The target was the bacterial small ribosomal subunit protein uS17.

Target sequence: MAERGKRKFRTGIVVSDKSNKTRQVSVERTYRHSLYDRVLRSKSKFIVHDEKNISHVGDTVKIMESRPLSKMKRWVLVEVVNKTSEI

Starting binder sequence: SDEEEIRNMFVDINREVNENAGKLSARKVSKFRAYIRMIESHVPDVAADNIMKMIRRLKALLEKLVAQ

All structures and binding outcomes here were computational predictions, and none was measured.

## Step 1: D49→L

In helix 3 of the binder, D49→L replaced an aspartate that formed a salt bridge with target K18. The variant scored level with the starting design, which remained the parent sequence, meaning the best design so far. Leucine only grazed K18, suggesting that this salt bridge contributed little.

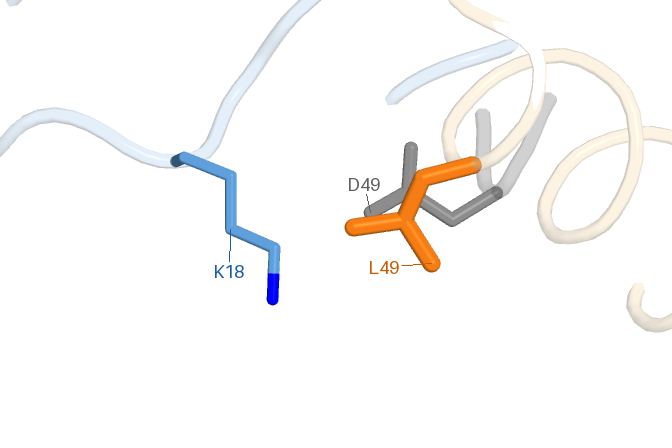
D49→L beside target K18, with the old side chain in gray, the new one in orange and the target in blue. Here and below, any dashes link polar atoms that lie close in one sampled model; some don't hold up in repeat predictions, and the text doesn't count them.

## Step 2: K28→V + K53→Y

Binder K28, in helix 2, hydrogen-bonded to the backbone of target I87, while K53, in helix 3, formed a salt bridge with target D17. K28→V + K53→Y was predicted to weaken binding greatly and was dropped. No reliable bound arrangement emerged, and the loss of either lysine could have been responsible.

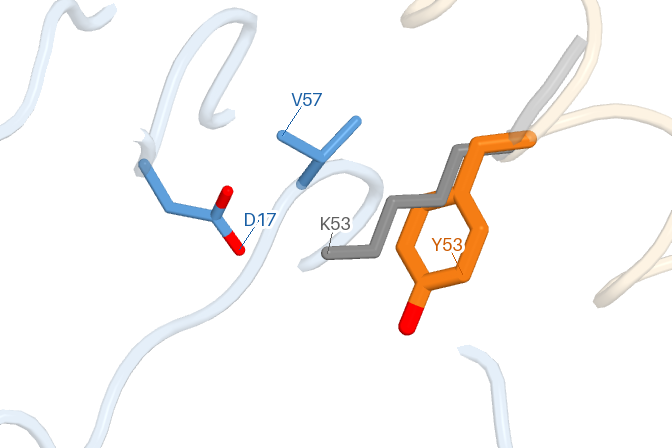
K53→Y with target D17 and V57.

## Step 3: H42→F

H42→F changed a binder histidine in helix 2 that hydrogen-bonded to target S26 and lay against S26 and K43. Predicted binding hardly changed, and histidine stayed. Phenylalanine contacted target I13, V15 and S26, and binder S41 gained a hydrogen bond to target K43, perhaps offsetting the lost one.

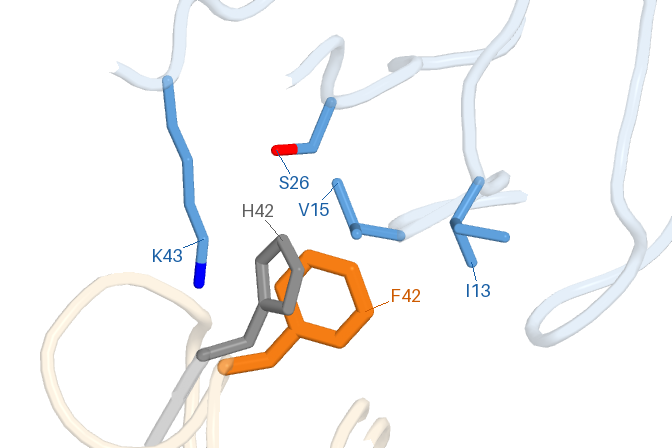
H42→F with target I13, V15, S26 and K43.

## Step 4: M54→I

Binder M54, in helix 3, rested on target V15, V57 and G58. M54→I scored below the parent sequence and was discarded. Isoleucine no longer reached V15, and binder R57 lost its salt bridge to target D59 and its packing against T84, although binder H42 picked up target I13. The longer, flexible methionine probably fitted this nonpolar patch better than a β-branched residue.

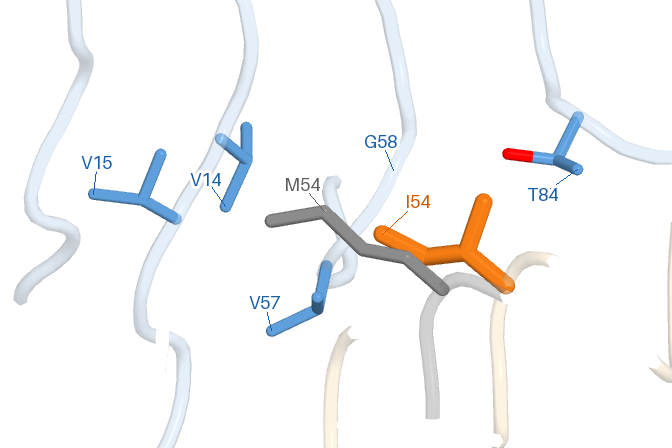
M54→I with target V15, V57, G58 and T84.

## Step 5: N50→Q

N50→Q lengthened a binder side chain in helix 3 that hydrogen-bonded to the backbone of target V15 and touched V57. The substitution was predicted to strengthen binding and entered the parent sequence. Glutamine bonded instead to the backbone of target D17 and contacted S16, K18 and V57, while binder S41 gained a hydrogen bond to target K43. The extra methylene apparently let the amide reach the target loop.

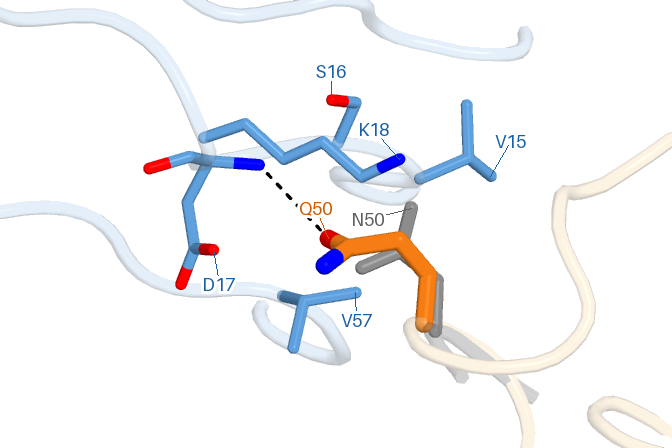
N50→Q with target V15, S16, D17, K18 and V57.

## Step 6: F32→I + K59→R

Neither binder F32, in helix 2, nor K59, in helix 3, touched the target consistently. F32→I + K59→R scored above the parent sequence, and both substitutions were carried forward. The new residues also lacked persistent target contacts, and binder K28 lost its packing against target I87. The contacts did not explain the gain, and neither substitution was tested alone.

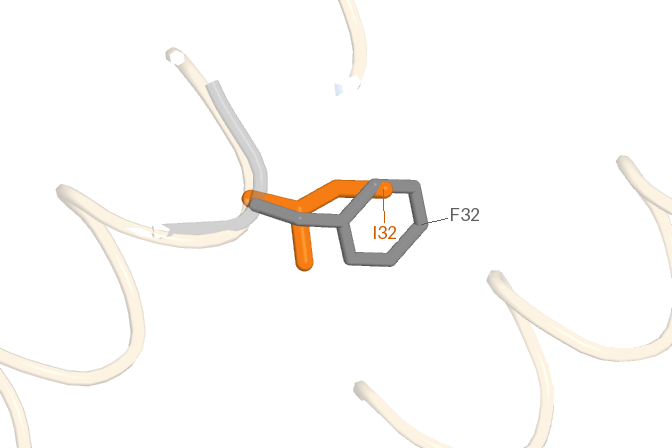
F32→I, with no target residue near enough to be drawn.

## Step 7: V46→Y + Q50→H

V46, in a binder loop, lay against target V15, while binder Q50 contacted target S16 and K18 and hydrogen-bonded to D17. With V46→Y + Q50→H, the design scored far below the parent sequence and was set aside. The binder could not be placed with confidence. Either new ring might have crowded this stretch of the target.

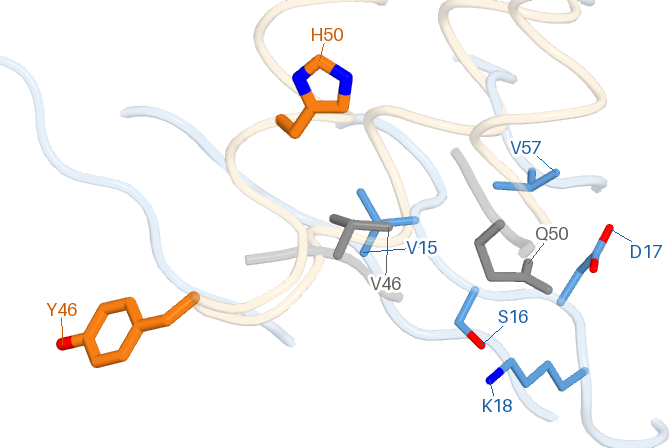
V46→Y + Q50→H laid onto the earlier design's pose, with target V15, S16, D17, K18 and V57.

## Step 8: H42→W

H42→W enlarged the binder ring that touched target V15, S26 and K43 and hydrogen-bonded to S26. Binding was predicted to weaken sharply, so histidine remained. Tryptophan kept those contacts and added target K45, while binder R57 lost a hydrogen bond to target T84. The contacts accounted poorly for so large a drop, but since phenylalanine had been tolerated, the indole may have been too bulky.

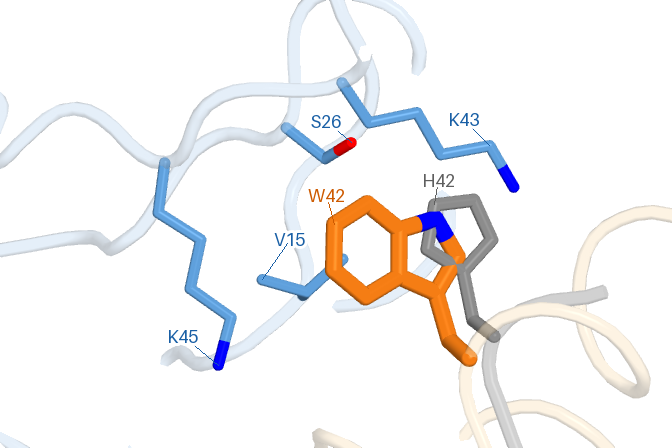
H42→W with target V15, S26, K43 and K45.

## Step 9: Q50→I + K53→H

Binder Q50 and K53 both engaged target D17, by a hydrogen bond and a salt bridge respectively, and K53 also touched target V57. Q50→I + K53→H scored far below the parent sequence and was not kept. No dependable complex was predicted. Isoleucine's side chain cannot hydrogen-bond and histidine is mostly uncharged, so the pair plausibly lost its hold on D17.

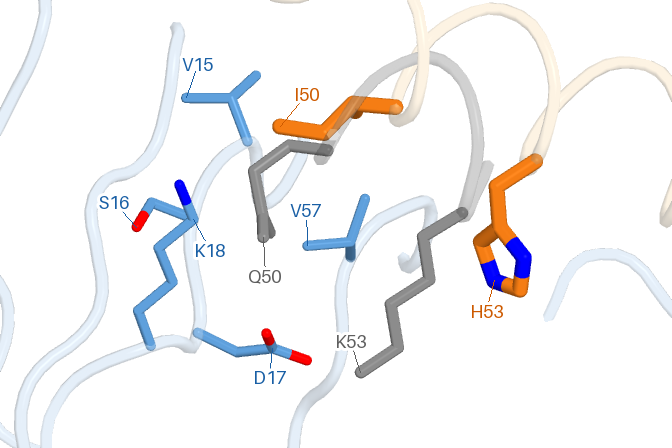
Q50→I + K53→H with target S16, D17, K18 and V57.

## Step 10: Y35→G + S41→Y

Y35→G + S41→Y altered helix 2. Binder Y35 had contacted target G58, T84 and I87, hydrogen-bonding to T84 and the G58 backbone, and binder S41 had bonded to target K43 through both backbone and side chain. The pair was predicted to weaken binding severely and was rejected. The bound geometry was uncertain. Glycine may have left a gap or loosened the helix, or the new tyrosine may have clashed.

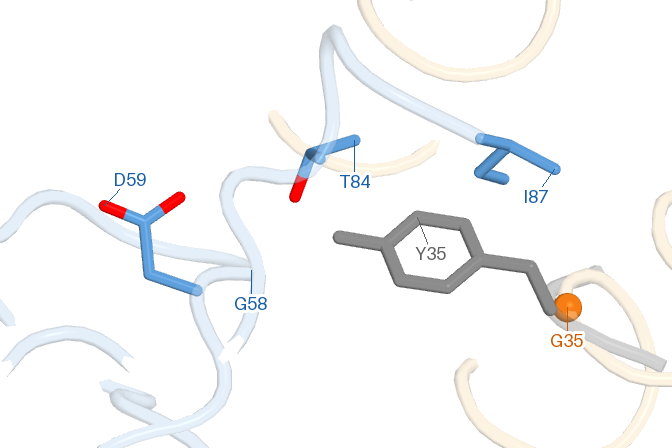
Y35→G with target G58, D59, T84 and I87.

## Step 11: Q50→Y

Q50→Y replaced only the binder glutamine that met target S16, D17 and K18. It scored far below the parent sequence, which stayed unchanged. No convincing placement was found. Together with the asparagine, histidine and isoleucine variants, this suggested a preference for a long, slender amide, although the last two had been paired with other substitutions.

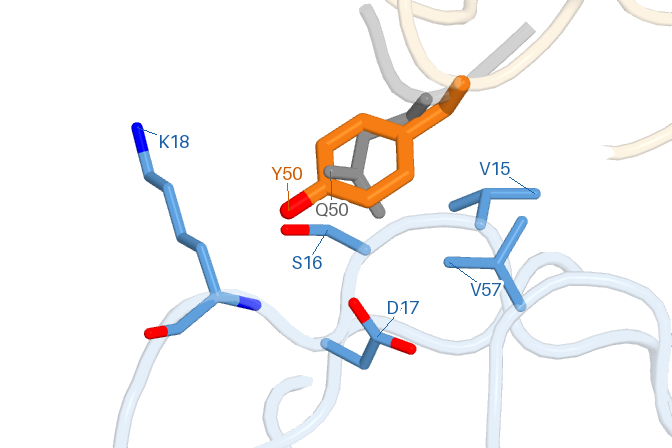
Q50→Y with target V15, S16, D17, K18 and V57.

## Step 12: Y35→V

Y35→V removed the binder ring and hydroxyl that engaged target G58, T84 and I87. This was predicted to weaken binding greatly, and tyrosine was retained. Valine merely brushed I87, and hydrogen bonds vanished from binder K28 to target I87 and from binder R57 to target T84. Tyrosine seemed to anchor the region and steady neighboring contacts.

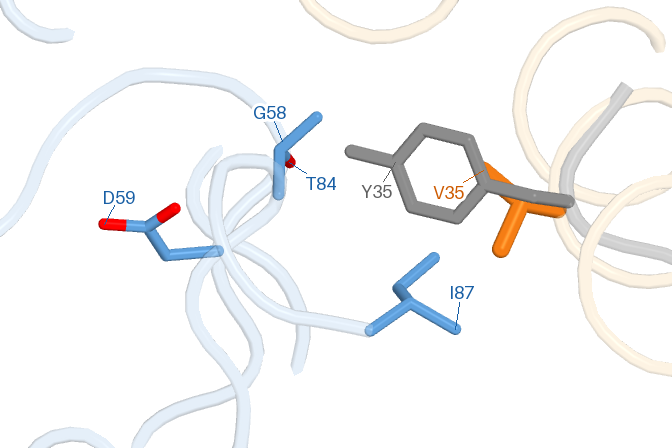
Y35→V with target G58, D59, T84 and I87.

## Step 13: S41→A + K53→Y

Binder S41 hydrogen-bonded to target K43, and binder K53 paired with target D17 and touched V57. S41→A + K53→Y scored far below the parent sequence and was abandoned. Its binding mode was unresolved. Every variant lacking K53 had fared badly, hinting that the charge mattered, but each carried a second substitution.

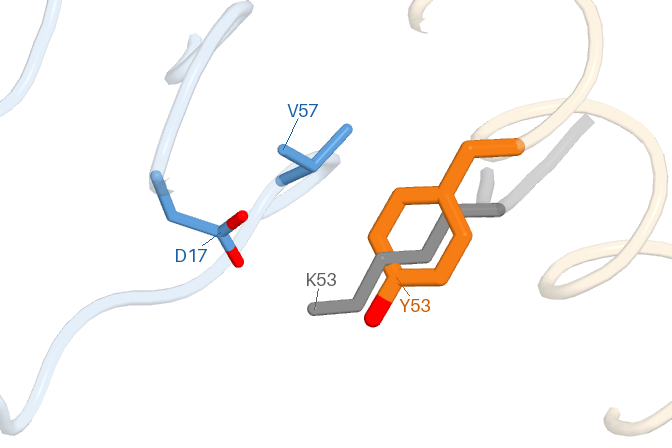
K53→Y beside target D17 and V57.

## Step 14: R57→H

Binder R57, in helix 3, formed a salt bridge with target D59 and hydrogen-bonded to target T84 and the V57 backbone. R57→H was predicted to weaken binding, so arginine stayed. Histidine made only faint contact with target V57 and T84, probably lacking the reach and charge for this network.

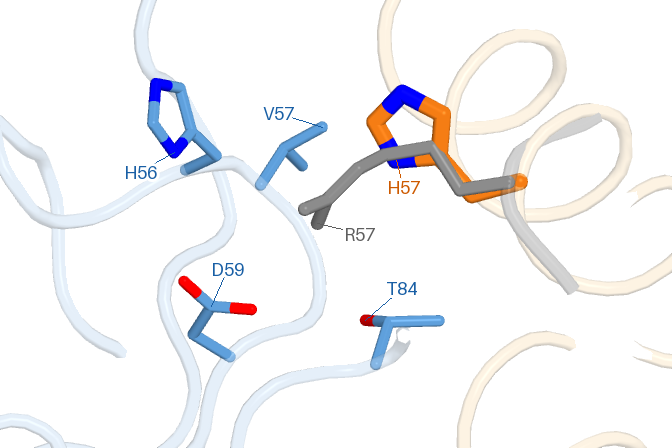
R57→H with target H56, V57, D59 and T84.

## Step 15: L58→F

L58→F changed a binder leucine in helix 3 that skimmed target T84 and I87. The variant scored about even with the parent sequence and was not adopted. Binder F58, K28 and I32 settled against target I87, but binder Y35 lost packing against target G58, and binder R57 let go of target T84. Gains and losses apparently cancelled.

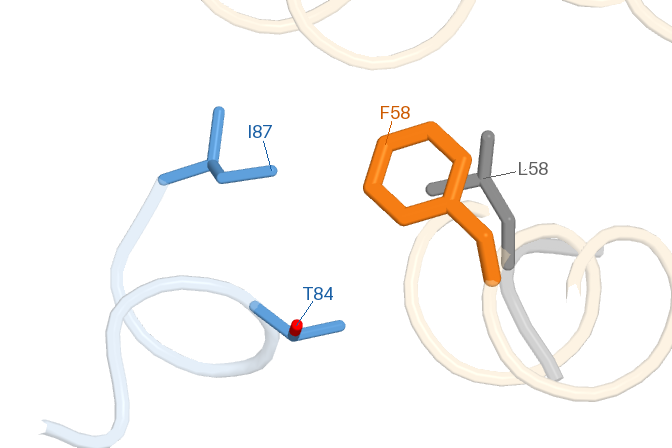
L58→F with target T84 and I87.

## Step 16: L61→A

Binder L61, in helix 3, leaned on target S85 and I87. L61→A was predicted to strengthen binding and joined the parent sequence. Alanine kept the S85 contact, and binder L65 now met target I87. The smaller side chain may have let the end of the helix sit closer.

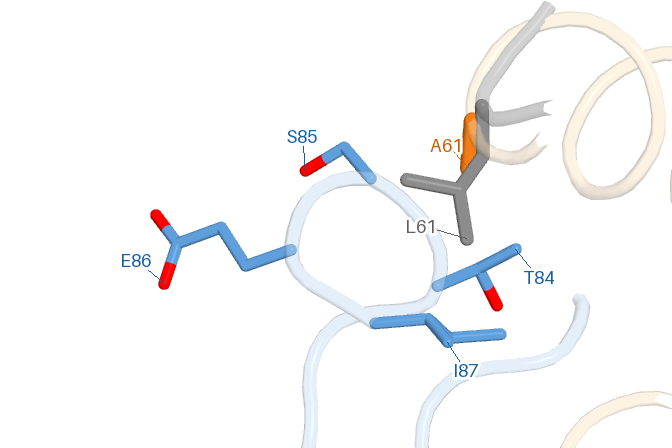
L61→A with target T84, S85, E86 and I87.

## What the predictions favored

The best design carried F32→I + N50→Q + K59→R + L61→A. It scored far above the start, and its interface was predicted with confidence.

Final binder sequence: SDEEEIRNMFVDINREVNENAGKLSARKVSKIRAYIRMIESHVPDVAADQIMKMIRRLRAALEKLVAQ

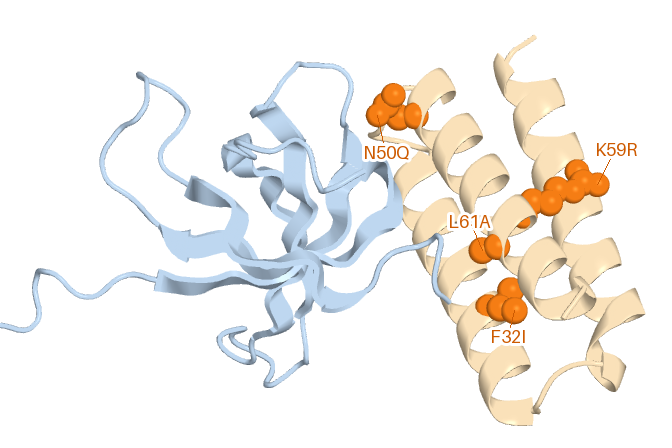
The final complex, with the target in pale blue, the binder in pale orange and side chains differing from the start as orange spheres.

The predictions favored a binder with tyrosine at 35 to bond to the target G58 backbone, glutamine at 50 to reach the target D17 backbone, methionine at 54 to cover target V15 and V57, and arginine at 57 to pair with target D59. Lysine at binder position 53, opposite target D17, also appeared valuable, though it was never changed alone.

Elsewhere on the binder, position 42 accepted histidine or phenylalanine, 61 preferred alanine to leucine, and 49 and 58 tolerated the substitutions tried. The predictions argued against tryptophan at 42, a bulky ring at 50, and shorter side chains at 35, 54 or 57.